The target was the FAD assembly factor SdhE: MAQQNAAGEDIAMRRKKIRYRAWHRGTREMDLVLGPFADEHTESMEEAELDRLETLMAEEDPHLLKWVMGQEVPPESVDVALLDRVIAEHKARVSK

The starting design was a 64-residue minibinder: SEEELRKLLEEAVEEAKAEGIDLDIDELFYTFSREVAKHIPNAGEQEIRDLMVDVLFDYLEENQ

Structure prediction before any mutation:
């Protein structure tokens, strides 16, 4: 009996929820920062990476926007490595 | 106010299940997002949105 079957079904729904949350934050700018990132990456992310993304997404948009715009340095509690990926990919998308 | 929003979401989902109606999850989300925006301090908004997504997608999974 493979434990991966049950985890796979849970993880598929978890990915759908994460993608929906990323696009429906209530701030258009943050939708455009997080939505495409979630769409591109969540299907290839394992649970540990999804944990990191959910934790980052739990931050409120006023804080996230300041960090994305370089107006504040995020605190140590923030996953800066992941945030930097999100920002870099967003900038690559809007620079086309 | 969070307890009231959870109760409202759960009641709407249960009512749709009892009637066998295909509810539009985006319409429900928009409706409750507007009501939440009227009543919730800024600090709590993301937590409430996450709750709405969790409840609504669980409903979708149960019906599909």

The site on SdhE ran along a helical face bearing E9, D10, M13, K16, K17, Y20 and R21, continued into the loop of H24, R25 and G26, and took in a second patch formed by M57 and E59 through P62. It thus offered positive charges around an aromatic ring, with acidic residues on either side.

The binder initially met this surface mainly through its third helix. Its V53 and F57 lay against the target helix, its D50, D54 and D58 formed salt bridges with target R21 or K17, and its Q46 and R49 reached the target loops. All structures and binding effects described here came from computation rather than measurement. Each design was made from the best one so far, called the parent.

Following K17A in the binder's first helix, predicted affinity for the target decreased relative to the parent. Binder K17 had made no consistent contact with SdhE, yet the alanine variant could not be placed on the target with confidence. The contacts did not explain the loss, and the lysine was kept.

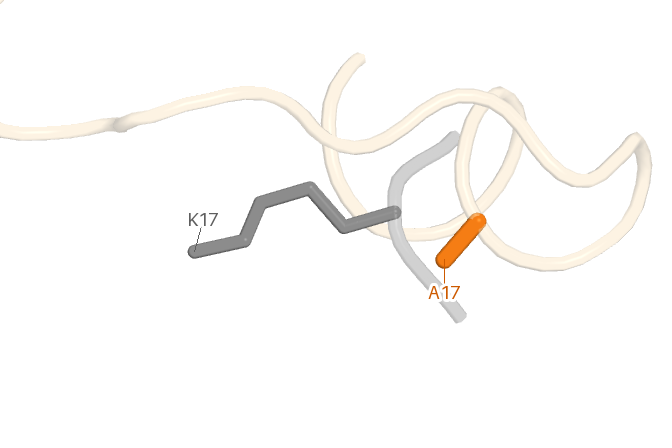
Binder mutation K17A is overlaid on the parent's pose, with the old side chain gray and the new one orange; target residues, blue in the close-ups, are too distant to appear here. These views use one predicted model apiece and draw its polar contacts as dashes; the text counts only contacts that most of the models share.

The I25T variant was expected to bind more weakly than the parent. Binder I25, in the second helix, had only grazed target Y20, and with threonine no reliable binding arrangement emerged. A smaller, polar side chain may have disturbed the binder's own hydrophobic packing, which can matter even where direct contact is minimal. Isoleucine stayed.

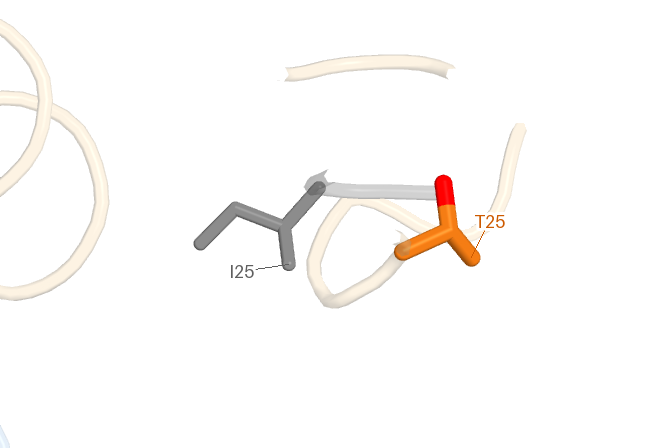
Binder mutation I25T is overlaid on the parent's pose, with no target residue near enough to draw.

The predicted consequence of F57L was preserved binding. Binder F57 had rested against target M13, K16, K17 and Y20, and the smaller leucine reached all of these except M13. Elsewhere, binder D50 and D54 lost their salt bridges, while binder Q46 gained hydrogen bonds to the backbone of target M57 and E59. These changes may have offset one another. With no clear advantage, leucine was not adopted.

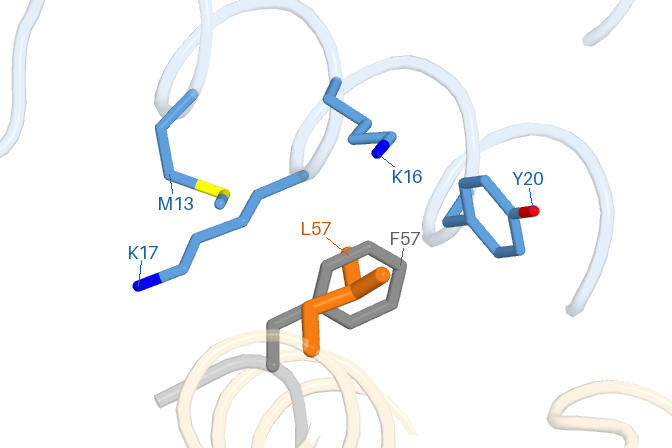
Binder mutation F57L is shown with target M13, K16, K17 and Y20.

For the I40P+V53T variant, computed affinity improved. Binder position 40, in a loop, had no lasting target contact as either residue. T53 sat against target K17, Y20 and R21 just as valine had, offering a similar shape with a hydroxyl that might suit these partly polar neighbors. Binder Q46 and R49 gained hydrogen bonds to the backbone of target R25 and H24, respectively. Neither mutation could be credited alone, and both entered the new parent.

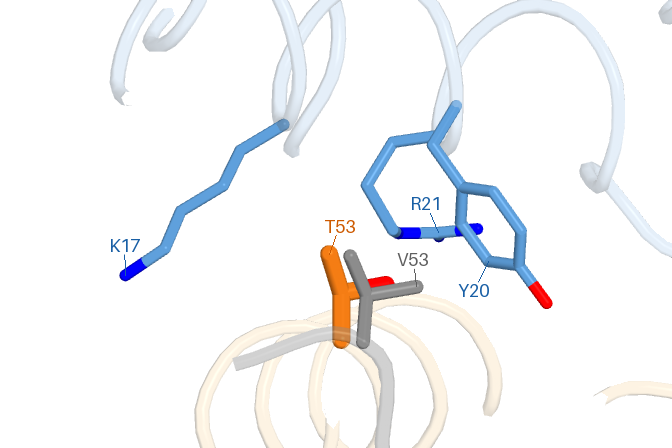
Binder mutation V53T is shown with target K17, Y20 and R21.

A16F+H39L seemed to enhance predicted affinity greatly. Binder A16 had not engaged the target, whereas phenylalanine reached from the first helix to target Y20. Binder E19 also gained a salt bridge to target K16, and binder Q46 traded its hydrogen bonds with target R25 for bonds with D61. Binder loop position 39 stayed out of contact. Recruiting the first helix through ring-to-ring packing was a plausible explanation, although an indirect contribution from L39 could not be excluded. Both mutations were carried forward.

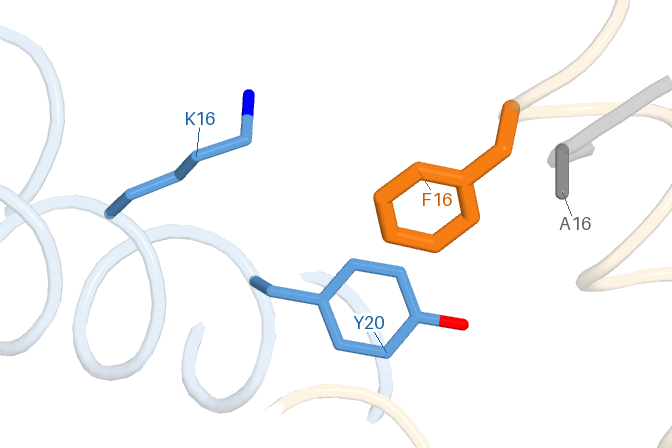
Binder mutation A16F is shown with target K16 and Y20.

After F16S+T53I, modelled affinity fell below that of the parent. Serine gave up the contact of binder F16 with target Y20, although binder A12 and E15 now touched that ring. I53 kept the same target neighbors as threonine, while binder L56 lost its contact with Y20. Removing the aromatic side chain was a likely cause, but the extra bulk at position 53 could also have mattered. The parent was retained.

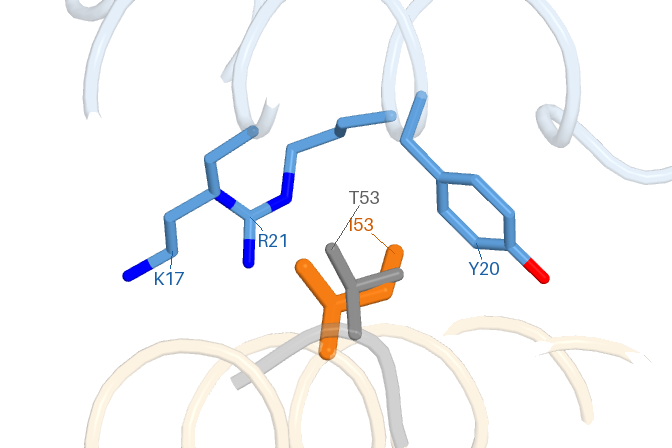
Binder mutation T53I is shown with target K17, Y20 and R21.

The E61D+Q64M variant was predicted to bind far more weakly than the parent. Binder E61 had leaned on target M13, close to the like charge of target D10, and binder Q64 had brushed target E9 and M13. The variant gave no dependable model of the complex, so its contacts could not be read. Aspartate is shorter than glutamate and less favorable in a helix, which may have unsettled this end of the binder. Neither mutation was kept.

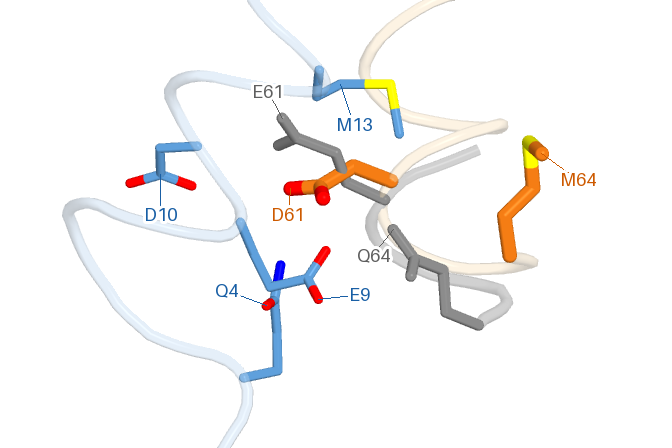
Binder mutations E61D+Q64M are overlaid on the parent's pose beside target Q4, E9, D10 and M13.

The computed consequence of R49Q was strengthened binding. In the parent, binder R49 had lain against target G26. Glutamine settled against target H24 and R25 instead, and binder E45 took up the contact with G26. A shorter, neutral side chain probably sat more comfortably beside the positive charge of target R25 than another arginine could. This mutation was tested alone, so the gain belonged to it, and Q49 joined the parent.

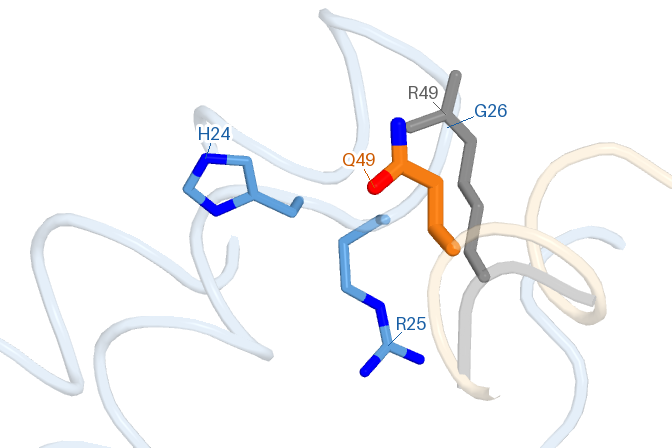
Binder mutation R49Q is shown with target H24, R25 and G26.

For E15A+F16I, predicted affinity declined sharply. Binder E15 had been hydrogen-bonded to target H24, and binder F16 had covered target K16 and Y20. Neither replacement held a contact, and binder Q46 also lost its hydrogen bonds to target D61. Hydrophobic character alone apparently did not give isoleucine the reach of the ring, though the cost could not be divided between the mutations. Both were discarded.

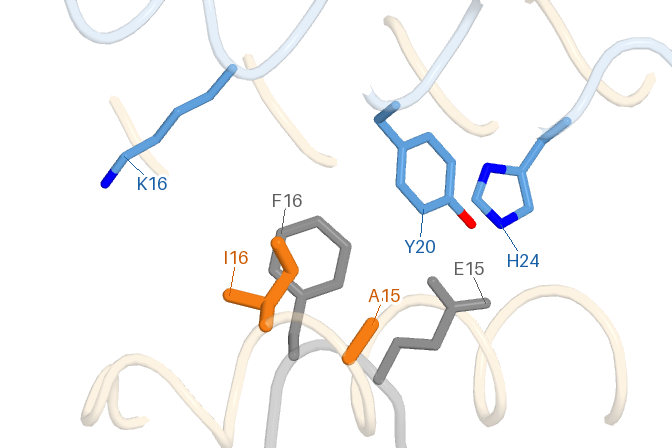
Binder mutations E15A+F16I are shown with target K16, Y20 and H24.

A12V+E15H appeared to diminish computed affinity severely. Valine at binder position 12 only skimmed target Y20, as alanine had, while H15 did not reproduce the glutamate's hydrogen bond to target H24. Binder F16 also slipped off target K16, and binder Q46 lost a hydrogen bond to target D61. The result suggested that F16 needed suitable neighbors in the first helix. The parent stood.

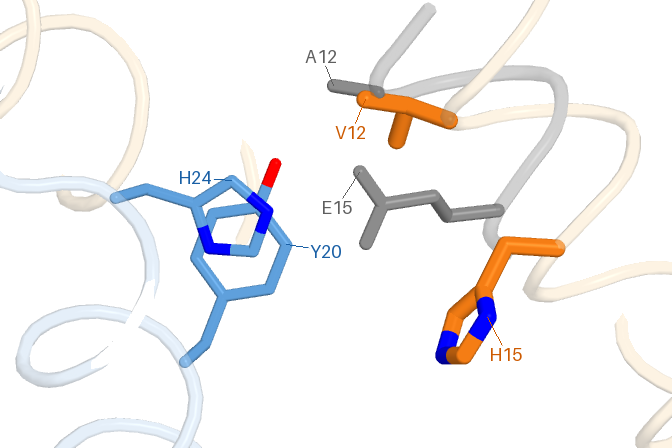
Binder mutations A12V+E15H are shown with target Y20 and H24.

Following E15L+F57D, expected affinity dropped far below the parent's. No trustworthy bound arrangement was found. Leucine could not supply the hydrogen bond from binder E15 to target H24, and aspartate put a small charged group where binder F57 had spanned target M13, K16, K17 and Y20. Nearby lysines might seem to invite an acid, but their long hydrocarbon stems also provide a surface for nonpolar packing. The pair was dropped.

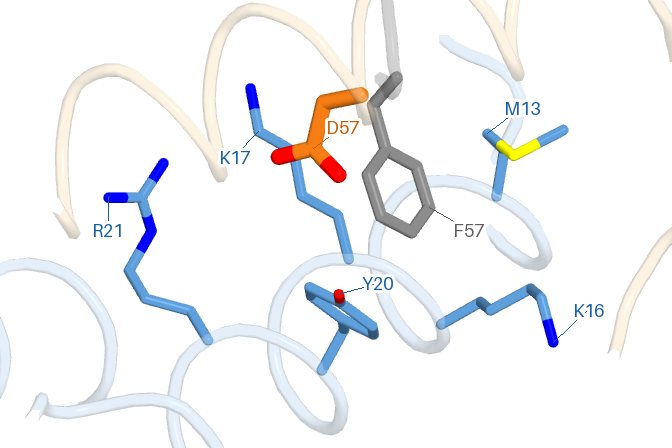
Binder mutation F57D is overlaid on the parent's pose beside target M13, K16, K17, Y20 and R21.

The Q49K+T53V variant was expected to show much weaker binding than the parent. Binder K49 made only glancing contact with the target loop where glutamine had nestled, while V53 kept the threonine's contacts. Binder E45 left target G26, and binder Q46 lost its bonds to the backbone of target E59 and D61. Repulsion between lysine and target R25 would fit the earlier benefit of removing arginine, although the return to valine may have contributed. Q49 and T53 remained.

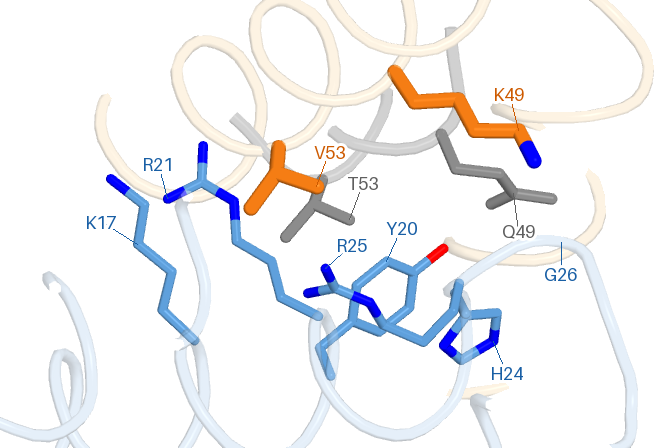
Binder mutations Q49K+T53V are shown with target K17, Y20, R21, H24, R25 and G26.

The modelled consequence of E19K+F57G was greatly weakened binding. E19K placed a positive charge where the binder had formed a salt bridge with target K16. F57G removed the ring lying across the target helix and put flexible glycine into the binder's third helix. Either could explain why the variant could not be positioned reliably, and neither was carried forward.

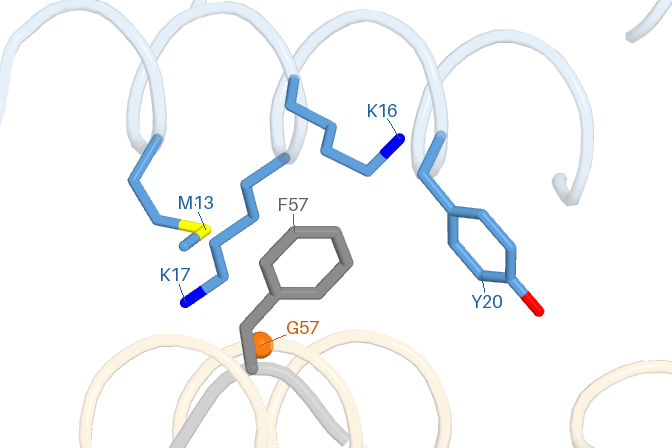
Binder mutation F57G is overlaid on the parent's pose beside target M13, K16, K17 and Y20.

For A12R+Q49F, computed affinity declined steeply. Binder R12 made more contact than alanine had, hydrogen-bonding to target Y20 and lying against Y20 and H24. However, binder F49 touched target G26 in place of H24 and R25, binder E45 lost G26, and binder F16 lost target K16. The bulky replacements may have disrupted a better existing fit, a reminder that new contacts need not add up to a gain. The parent was unchanged.

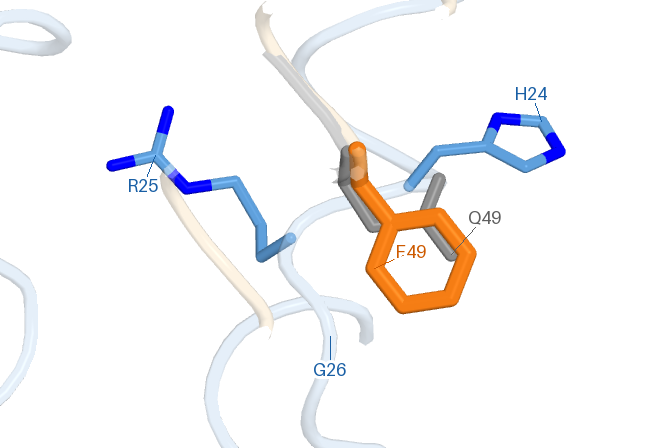
Binder mutation Q49F is shown with target H24, R25 and G26.

E45M+Q64R seemed to enhance predicted affinity. Binder M45 lay against target G26, as glutamate had. At the binder's C terminus, Q64 had no persistent contact in the parent, whereas arginine formed a salt bridge with target D10. That charge pair was the most visible explanation, but an uncharged methionine may also have suited the surface at G26. Both mutations passed into the new parent.

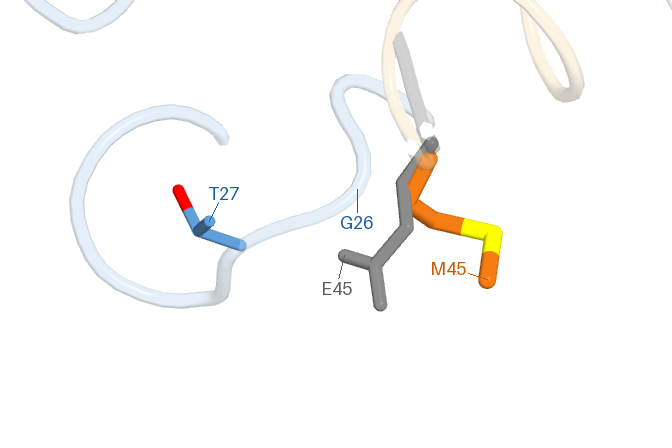
Binder mutation E45M is shown with target G26 and T27.

With E19L+E61L, modelled affinity decreased greatly relative to the parent. Binder L19 lost the salt bridge to target K16 and found no substitute contact. Binder L61 still touched target M13, but the bridge from binder R64 to target D10 disappeared, as did a hydrogen bond from binder Q46 to target D61. The leucines apparently offered nothing to repay these polar losses, and both glutamates were kept.

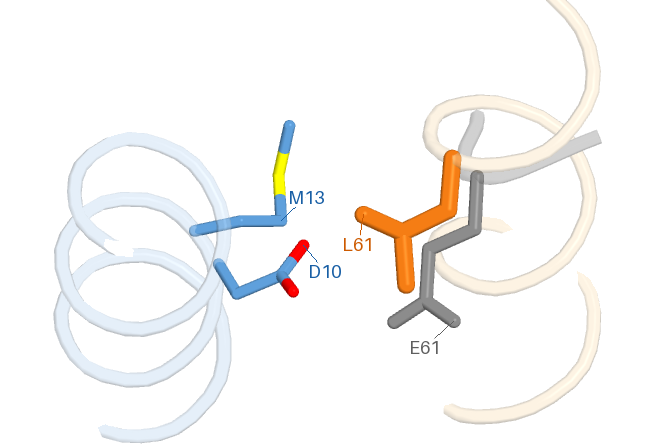
Binder mutation E61L is shown with target D10 and M13.

The A37S variant was predicted to bind on par with the parent. Neither alanine nor serine at this position in the binder's second helix engaged the target, consistent with a small change away from the interface. It was not adopted.

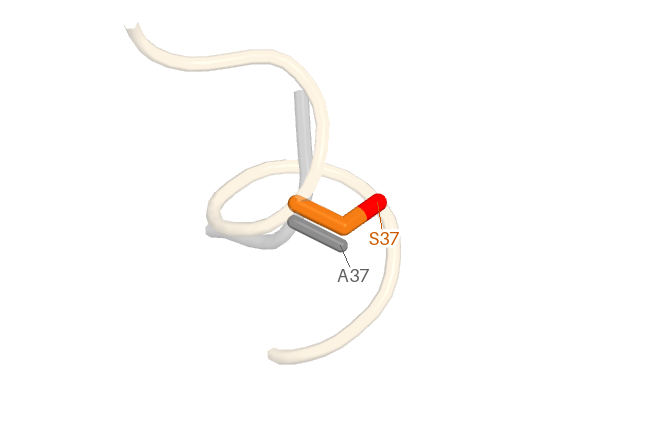
Binder mutation A37S is shown, with no target residue close enough to draw.

The best design overall carried A16F+H39L+I40P+E45M+R49Q+V53T+Q64R. It had a confidently modelled interface and was predicted to bind far better than the starting design. Its sequence was: SEEELRKLLEEAVEEFKAEGIDLDIDELFYTFSREVAKLPPNAGMQEIQDLMTDVLFDYLEENR

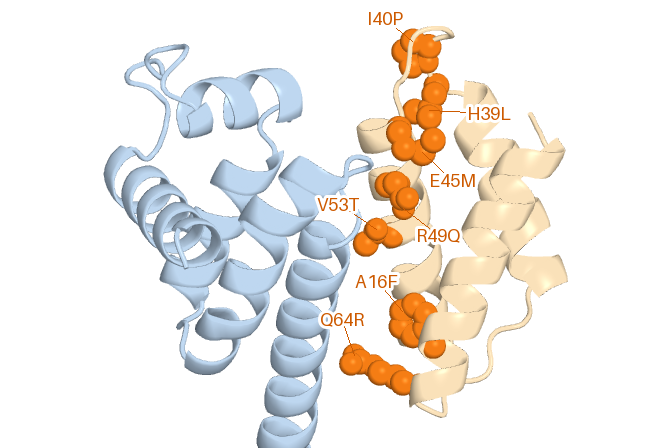
The whole final complex is shown with the target pale blue, the binder pale orange and the side chains that differ from the start as orange spheres.

Taken together, the predictions favored a binder that covered target Y20 and its helical neighbors from both the first and third helices. Binder F16 and F57 supplied large nonpolar surfaces, supported by L56 against target Y20 and by L60 and E61 against target M13. Leucine was tolerated at binder position 57, while the best designs had phenylalanine at 16 and a compact threonine at 53. At the target loop, neutral glutamine was preferred at binder position 49, with M45 alongside on target G26.

Around this center, the favored design matched charges and hydrogen-bond partners. Binder E19 paired with target K16, binder D50 and D54 met the basic patch of target K17 and R21, and binder R64 paired with target D10. Binder E15 hydrogen-bonded to target H24, and binder Q46 to target E59 and D61.

The predictions argued against a positive or bulky residue at binder position 49, glycine or aspartate at 57, smaller side chains at 16, and replacing the glutamates at 15, 19 and 61, although most of that evidence came from paired mutations. They also favored leaving binder K17 and I25 in place, even though these made little or no contact with SdhE.